The target is an amidohydrolase from an unclassified Rhodanobacter, possibly a single domain of it: MFATREELQRRLIKLEANMPWLVKEYPDKAHFYPEFSSYADEITGKASPEDVEWATSELSRILIKFGVVDDFAP

The starting binder is a nanobody, numbered sequentially along its chain: QVQLVESGGGLVQAGGSLRLSCAASGATVSDYVWTWFRQAPGKEREFVAAVISKKGLTTYLPSVKGRFTISRDNAKNTVYLQMSSLKPEDTAVYYCGGAERPSYPGRNREIYWGQGTQVTVSS

The two are predicted to dock like this:
Amino acid sequence: MFATREELQRRLIKLEANMPWLVKEYPDKAHFYPEFSSYADEITGKASPEDVEWATSELSRILIKFGVVDDFAP
Amino acid sequence: QVQLVESGGGLVQAGGSLRLSCAASGATVSDYVWTWFRQAPGKEREFVAAVISKKGLTTYLPSVKGRFTISRDNAKNTVYLQMSSLKPEDTAVYYCGGAERPSYPGRNREIYWGQGTQVTVSS
């Protein structure tokens, strides 16, 4: 069962709010990315085919915003 | 027991290409978060690329973006790093790392590492 875009947006807002703690707690990317993946999978794993690209783009935006080195290209 | 074995390294001229493989046993590729790191002599281990989500969100070190592609093949239980437009500064031992996907944020997850494969790029 797919989550609505509104529900996915709420999850993205919650993740974004938690990002300062995640970045500070896991400064090593080998540990950061597994922890981040738990939030990412709860979002993209529940996204409809229509919402997956949008959700992925939002996750990338969040990583860029908090200075986690990331690719920006679509 | 999870074991990771890298292969595909070697000597290549600048501008050349290599594909590194990371064969996993004791782990299902889709259940793990996969990373590639590299370490040049005298330097700390440097992040190169990761497949973060089950849906395939990837991220790269800026200096390799556009030249390297991380991918996975669930049928072969293998993770790849396709490297192109190689430069002498890419010379390093390349390691794949894997951590099991958590059900929720947790503590000190175990990271499994391979033994590494040497990549040498001559000018």

All structures and binding effects here, however believable, are computed rather than measured.

Problem: The binder's CDR3 loop salt-bridges target Asp41 through Arg101 and touches target Ala30 and His31 through Ile111. Do phenylalanine in place of Arg101 and valine in place of Ile111 strengthen predicted binding?

Solution: No, it gets weaker, so the starting design remains the baseline. Val111 keeps both partners, but Phe101 trades the salt bridge for contact with target Ser37, which binder Ile52 loses. That exchange may be the cost.

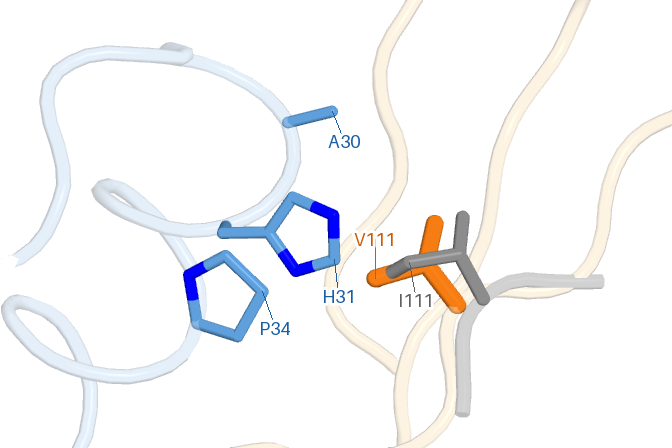
Valine in place of Ile111 near target Ala30, His31 and Pro34, with the old side chain gray, the new orange and target residues blue. Only one of the repeated predictions is pictured each time, with dashes for its possible hydrogen bonds; the text goes by what most predictions agree on, which may be fewer bonds.

Problem: Binder Pro105 rests on target Tyr39, and Ile111 on target Ala30 and His31. Should glycine in place of Pro105 with serine in place of Ile111 count as a predicted gain?

Solution: No, it loses binding and is dropped. The mutant cannot be placed reliably; perhaps glycine loosens CDR3 while serine removes nonpolar contact.

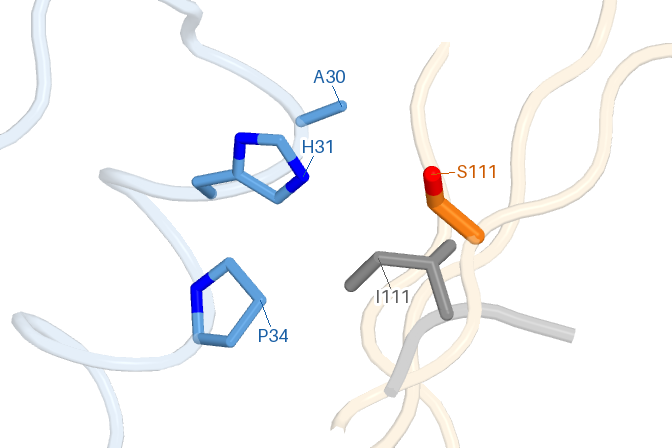
Serine in place of Ile111, beside target Ala30, His31 and Pro34.

Problem: Binder Ile52, in CDR2, touches target Tyr33, Phe36 and Ser37; Arg101 pairs with target Asp41; Pro102 meets target Ser38. Would leucine in place of Ile52, phenylalanine in place of Arg101 and lysine in place of Pro102 be expected to bind less well?

Solution: No, better, and this becomes the baseline. Leu52 keeps the same partners, Phe101 lies against target Ser37 and Asp41, and the Lys102 backbone hydrogen-bonds to target Ser38. Unlike proline, lysine has a backbone NH to donate, which may help, though no substitution is isolated.

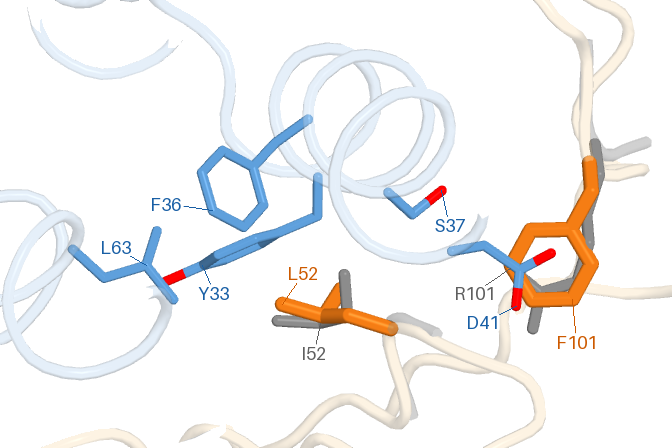
Leucine in place of Ile52 and phenylalanine in place of Arg101, with target Tyr33, Phe36, Ser37 and Asp41.

Problem: Binder Lys55 hydrogen-bonds to the backbone of target Thr44, Thr59 touches target Tyr33, and Arg109 engages target Pro34, Glu35 and Ser38. Do asparagine in place of Lys55, leucine in place of Thr59 and asparagine in place of Arg109 disrupt the modelled association?

Solution: Yes, severely; the baseline stands. No dependable pose emerges. Asparagine cannot reproduce arginine's salt bridge to target Glu35, one plausible cause.

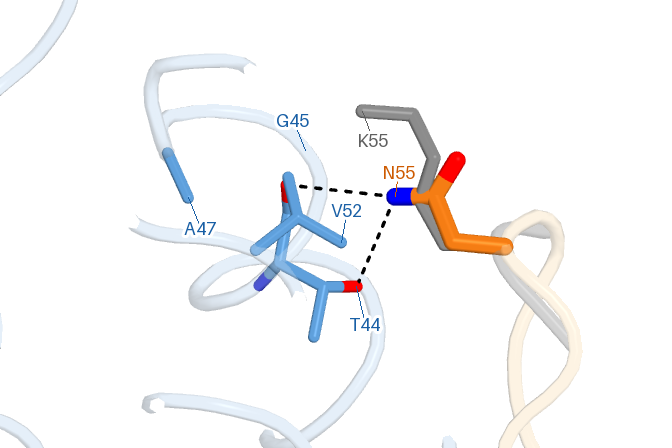
Asparagine in place of Lys55, near target Thr44, Gly45 and Ala47.

Problem: Binder Leu52 contacts target Tyr33, Phe36 and Ser37, while Tyr104 has no steady partner. Is predicted binding better with isoleucine in place of Leu52 and serine in place of Tyr104, or not?

Solution: Not. It is far worse, and both are discarded. Ile52 loses target Ser37, binder Val33 and Ser53 also shed contacts, and Ser104 grazes target Ser38. These modest changes hardly explain the drop.

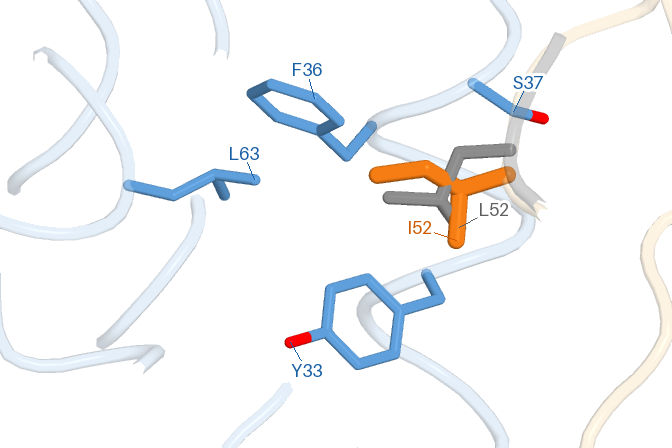
Isoleucine in place of Leu52, with target Tyr33, Phe36 and Ser37.

Problem: Binder Lys54 and Lys55 hydrogen-bond to target Asp41 and Thr44 respectively, and Ile111 touches target Ala30 and His31. Does predicted binding get worse or better with valine in place of Lys54, leucine in place of Lys55 and valine in place of Ile111?

Solution: Better, most likely, and all three join the baseline. The pose shifts: Val54 settles against target Ser37, Ala40 and Asp41, Leu55 reaches target Thr56 and Leu59, and Val111 keeps its partners. Nonpolar side chains probably suit this groove between helices better than flexible, charged lysines.

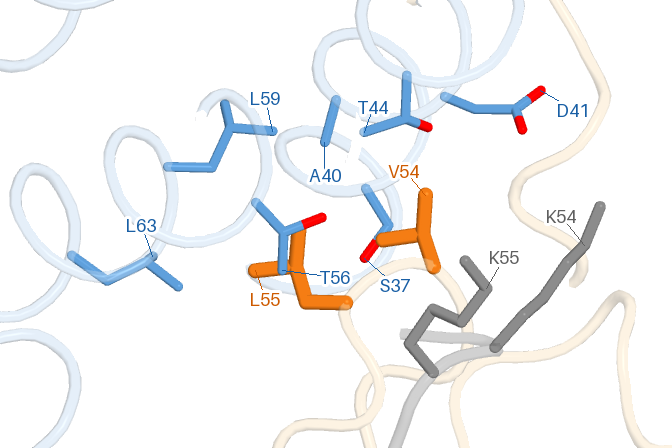
Valine in place of Lys54 and leucine in place of Lys55 near target Ala40, Asp41, Thr56 and Leu59, with the old binder overlaid on the new pose.

Problem: Binder Leu57 brushes target Ser60, Leu63 and Val69, and the Ser103 backbone bonds to target Ser38. Do isoleucine in place of Leu57 and alanine in place of Ser103 strengthen predicted binding?

Solution: No, it stays about the same, as does the baseline. Ile57 meets target Phe72, and binder Thr59 and Tyr60 gain hydrogen bonds to target Asp70, without evident benefit. Ala103 keeps the backbone bond, which needs no hydroxyl.

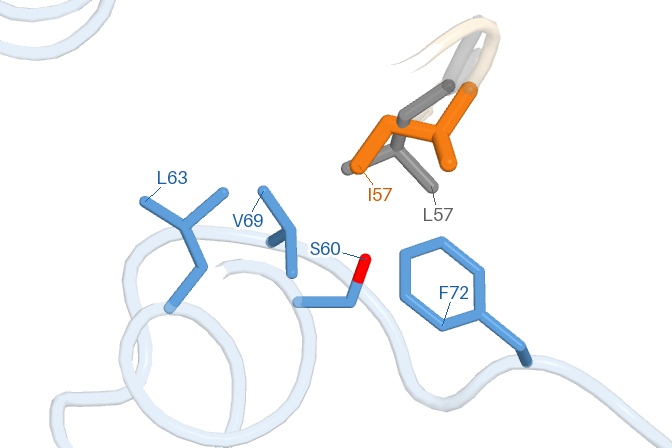
Isoleucine in place of Leu57, among target Ser60, Leu63, Val69 and Phe72.

Problem: Binder Leu55 lies on target Thr56 and Leu59, Leu57 skims target Ser60, Leu63 and Val69, and Pro105 touches target Ser38 and Tyr39. Are isoleucine in place of Leu55, glutamine in place of Leu57 and tyrosine in place of Pro105 a predicted gain?

Solution: No, they lose a great deal and are rejected. Ile55 keeps its partners and Gln57 finds target Phe72, but Tyr105 holds nothing steadily. CDR3 loses backbone bonds to target Glu35 and Ser38, suggesting the bulky ring unsettles the loop.

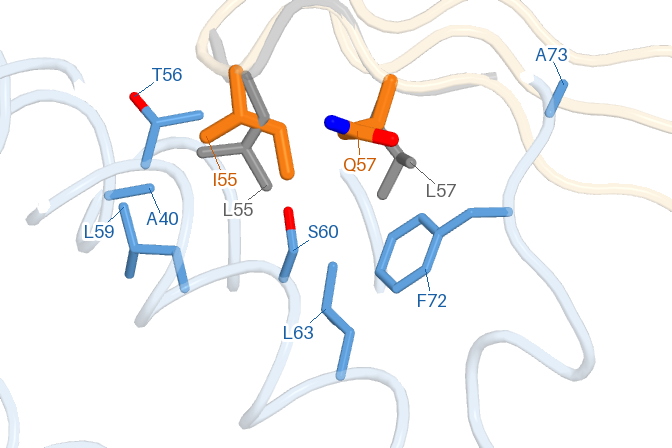
Isoleucine in place of Leu55 and glutamine in place of Leu57, with target Thr56, Leu59 and Phe72.

Problem: Binder Glu100 has no stable contact, while Pro105 touches target Ser38 and Tyr39. Would asparagine in place of Glu100 and serine in place of Pro105 be expected to bind less well?

Solution: No, better, giving a new baseline. Neither new residue holds the target, and Ser103 loses its bond to target Ser38, but binder Leu57 gains target Val69 and the Tyr60 backbone bonds to target Asp70. The benefit seems indirect; removing a negative charge may help against this acidic target.

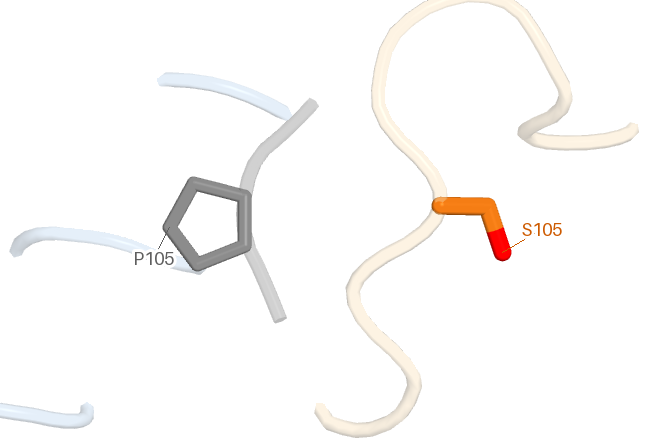
Serine in place of Pro105, with the old binder overlaid on the new pose and no target residue near enough to draw.

Problem: Binder Leu52 now touches target Tyr33, and Phe101 meets target Ser37, Ser38 and Asp41. Do isoleucine in place of Leu52 and arginine in place of Phe101 disrupt the modelled association?

Solution: Yes, greatly; the baseline holds. Arg101 regains its salt bridge and Ile52 adds target Phe36 and Ser37, but the pose moves, pulling Val54 off target Ser37 and Ala40 and Leu55 off target Thr56. That packing may matter more than the charge pair.

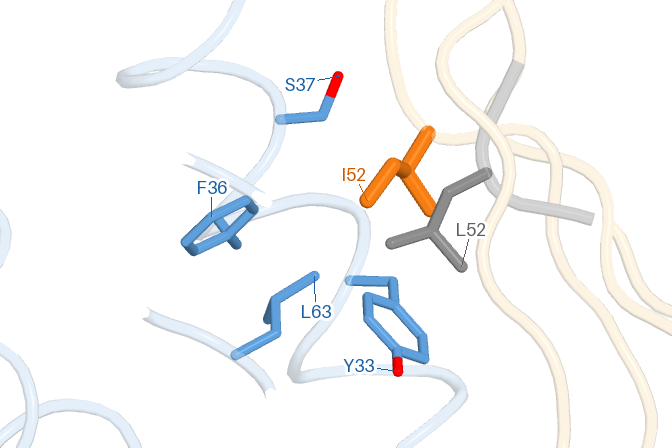
Isoleucine in place of Leu52, beside target Tyr33, Phe36 and Ser37.

Problem: Binder Val54 touches target Ser37, Ala40 and Asp41, Thr58 grazes target Asp70, and Arg109 holds target Pro34 and Glu35. Is predicted binding better with isoleucine in place of both Val54 and Thr58 and threonine in place of Arg109, or not?

Solution: Not. It is much worse, and none is kept. Ile54 retains its partners and Ile58 brushes target Phe72. Thr109 keeps target Pro34 but forfeits the Glu35 salt bridge, a likely cost alongside binder Tyr60's lost bond to target Asp70.

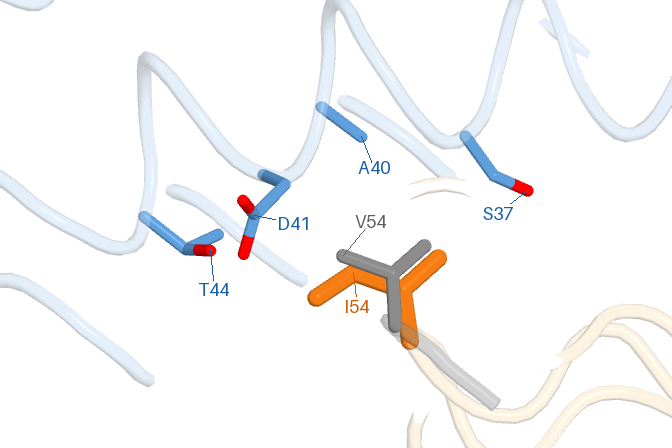
Isoleucine in place of Val54, with target Ser37, Ala40 and Asp41.

Problem: Binder Leu52 and Ala99 rest on target Tyr33 and Pro34 respectively. Does predicted binding get worse or better with asparagine in place of Leu52 and glycine in place of Ala99?

Solution: Far worse, most likely, so the baseline stays. The docking is uncertain, but both substitutions strip nonpolar surface from the middle of the interface, which could explain the loss.

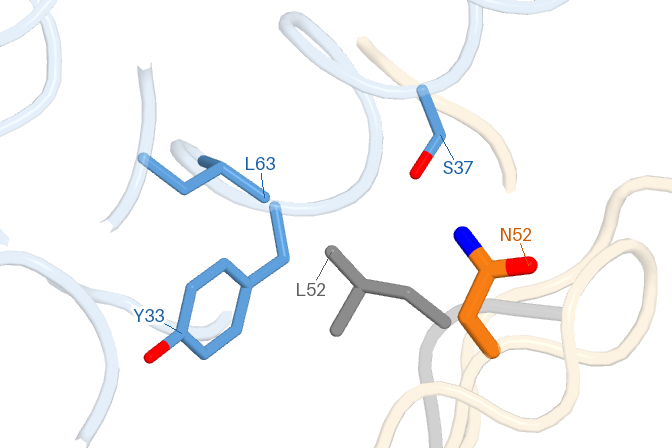
Asparagine in place of Leu52 near target Tyr33, Ser37 and Leu63, overlaid on the earlier pose.

Problem: Binder Gly56 has no steady partner, Thr59 engages target Tyr33, Val69 and Asp70, and Phe101 meets target Ser37, Ser38 and Asp41. Do methionine in place of Gly56, phenylalanine in place of Thr59 and tyrosine in place of Phe101 strengthen predicted binding?

Solution: No, it weakens, and the baseline is unchanged. Met56 skims target Ala73 and Pro74, and Tyr101 loses target Ser38. Phe59 adds target Leu63, but binder positions 59 and 60 lose their hydrogen bonds to target Asp70, which extra bulk apparently cannot replace.

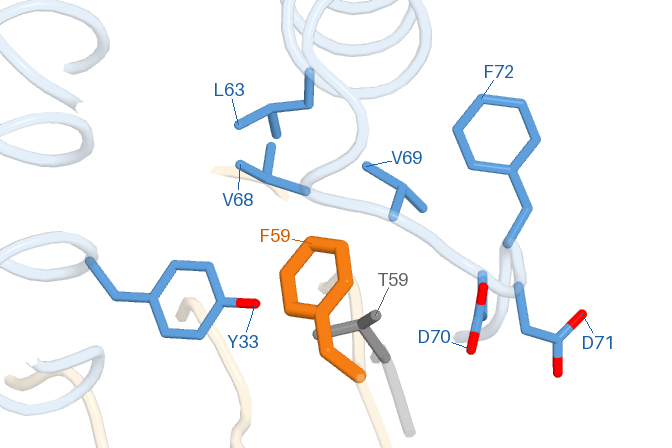
Phenylalanine in place of Thr59, among target Tyr33, Leu63, Val69 and Asp70.

Problem: Binder Leu57 touches target Val69, Thr58 brushes target Asp70, and Phe101 meets target Ser37, Ser38 and Asp41. Are phenylalanine in place of Leu57, serine in place of Thr58 and tyrosine in place of Phe101 a predicted gain?

Solution: No, they lose binding and are set aside. Tyr101 keeps its partners and adds target Pro34, but Phe57 moves to target Ser60 and Ser58 grazes target Ala73. The bonds to target Asp70 vanish again, probably at a price.

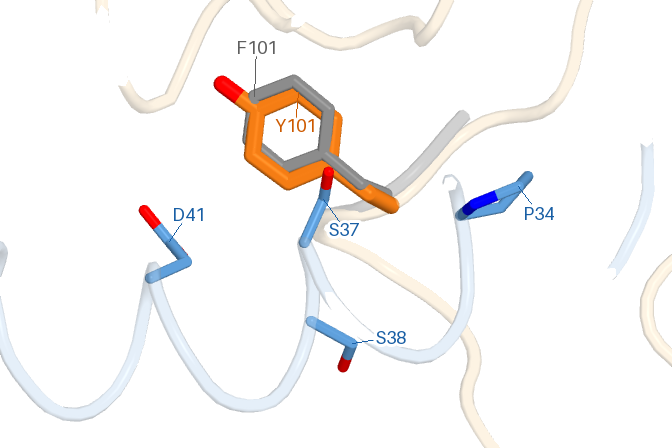
Tyrosine in place of Phe101, with target Pro34, Ser37, Ser38 and Asp41.

Problem: Binder Val33, in CDR1, touches target Tyr33 and Pro34; Val54 meets target Ser37, Ala40 and Asp41; Leu55 meets target Thr56 and Leu59. Would leucine in place of Val33, tyrosine in place of Val54 and aspartate in place of Leu55 be expected to bind less well?

Solution: Yes, far less well; the baseline remains. No trustworthy pose appears. The larger residues may crowd the target's helix, while aspartate brings charge to a largely nonpolar patch.

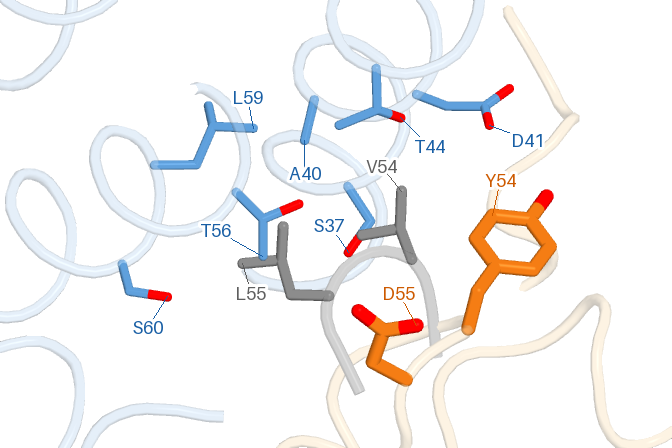
Tyrosine in place of Val54 and aspartate in place of Leu55 near target Ala40, Asp41, Thr56 and Leu59, overlaid on the earlier pose.

Problem: Binder Val54 lies on target Ser37, Ala40 and Asp41, Gly56 lacks a regular partner, and Leu57 touches target Val69. Do leucine in place of Val54, tyrosine in place of Gly56 and proline in place of Leu57 disrupt the modelled association?

Solution: Yes, sharply, and they are dropped. The binder's placement is unclear. Losing glycine's freedom beside a rigid proline could distort the CDR2 turn.

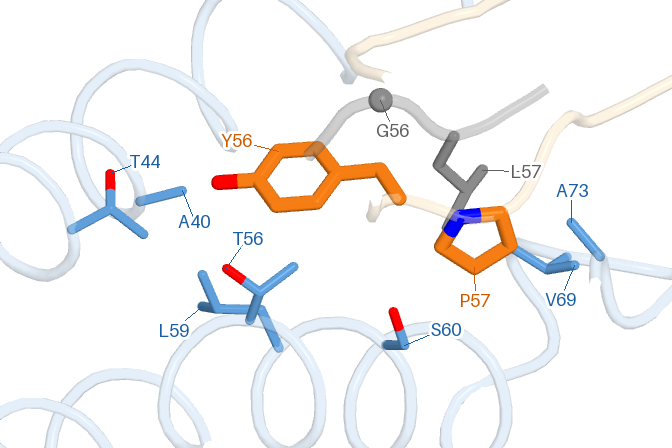
Tyrosine in place of Gly56 and proline in place of Leu57, near target Thr56, Leu59, Ser60 and Val69.

Problem: Binder Val54 contacts target Ser37, Ala40 and Asp41, Leu55 contacts target Thr56 and Leu59, and Tyr104 holds nothing steadily. Is predicted binding better with arginine in place of Val54, glutamate in place of Leu55 and serine in place of Tyr104, or not?

Solution: Not. It is far worse, and the baseline stands. Arg54 salt-bridges target Asp41, but Glu55 only brushes target Thr44, and Ser104 stays free. Lost nonpolar packing probably outweighs the bridge, though Tyr104 may also support its own loop.

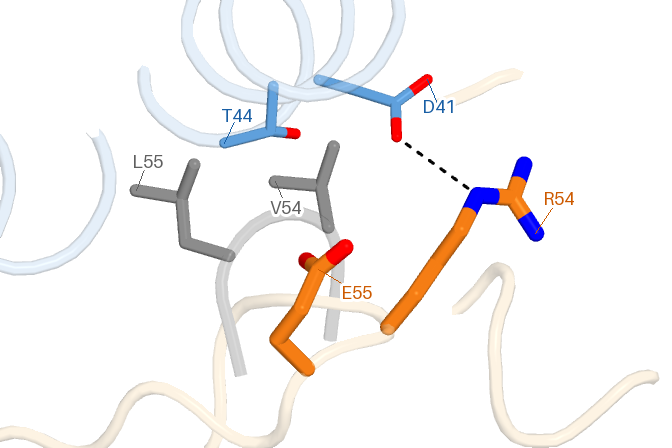
Arginine in place of Val54 and glutamate in place of Leu55 near target Asp41 and Thr44, with the old binder overlaid on the new pose.

Problem: Binder Val33 touches target Tyr33 and Pro34, Leu57 touches target Val69, and Thr59 engages target Tyr33, Val69 and Asp70. Does predicted binding get worse or better with serine in place of Val33, arginine in place of Leu57 and serine in place of Thr59?

Solution: Much worse, most likely, and nothing is kept. The pose is unresolved; plausibly the serines cover target Tyr33 poorly and arginine suits target Val69 badly.

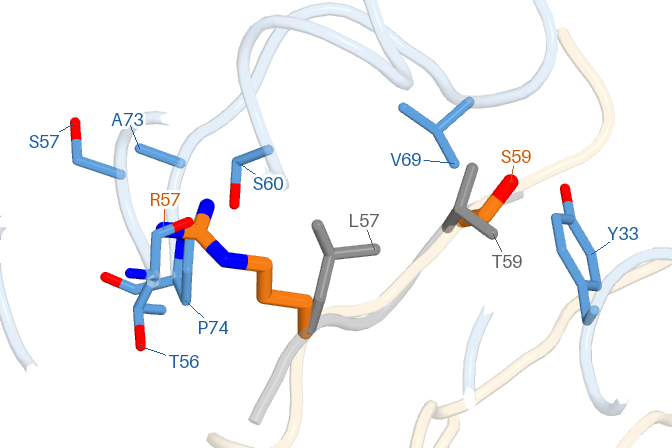
Arginine in place of Leu57 and serine in place of Thr59 near target Tyr33, Ser60 and Val69, overlaid on the earlier pose.

The best design carries Leu52, Val54, Leu55, Asn100, Phe101, Lys102, Ser105 and Val111, and is predicted to bind far better than the start, with a confidently modelled interface: QVQLVESGGGLVQAGGSLRLSCAASGATVSDYVWTWFRQAPGKEREFVAAVLSVLGLTTYLPSVKGRFTISRDNAKNTVYLQMSSLKPEDTAVYYCGGANFKSYSGRNREVYWGQGTQVTVSS

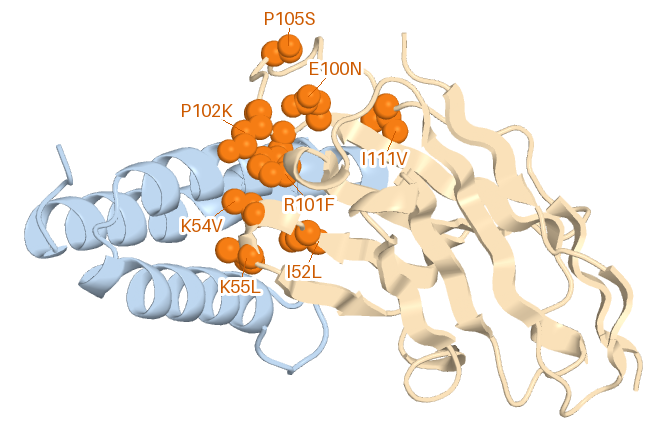
The final complex, with the target pale blue, the binder pale orange and side chains that differ from the start as orange spheres.

What does this target want? The predictions favor nonpolar cover for its Tyr33 and Pro34, supplied by binder Val33, Phe47, Ala50, Leu52 and Ala99, and for its Ala30, supplied by binder Phe37, Val111 and Trp113. They favor a compact valine at binder position 54 against target Ala40, leucine at 55 against target Thr56 and Leu59, and phenylalanine at 101 over target Ser37 and Asp41.

Around that core, they favor hydrogen bonds from binder Thr59 and Tyr60 to target Asp70, and positive partners for the target's acids: binder Arg109 for Glu35, Lys102 for Asp41, Arg45 for Asp28, and Lys65 for Asp70 and Asp71. Since substitutions always come in groups, individual roles remain inferences. The predictions argue against charges at binder positions 54 and 55, bulky residues at 56 and 59, removing Tyr104 or Arg109, and giving up close packing to gain a salt bridge.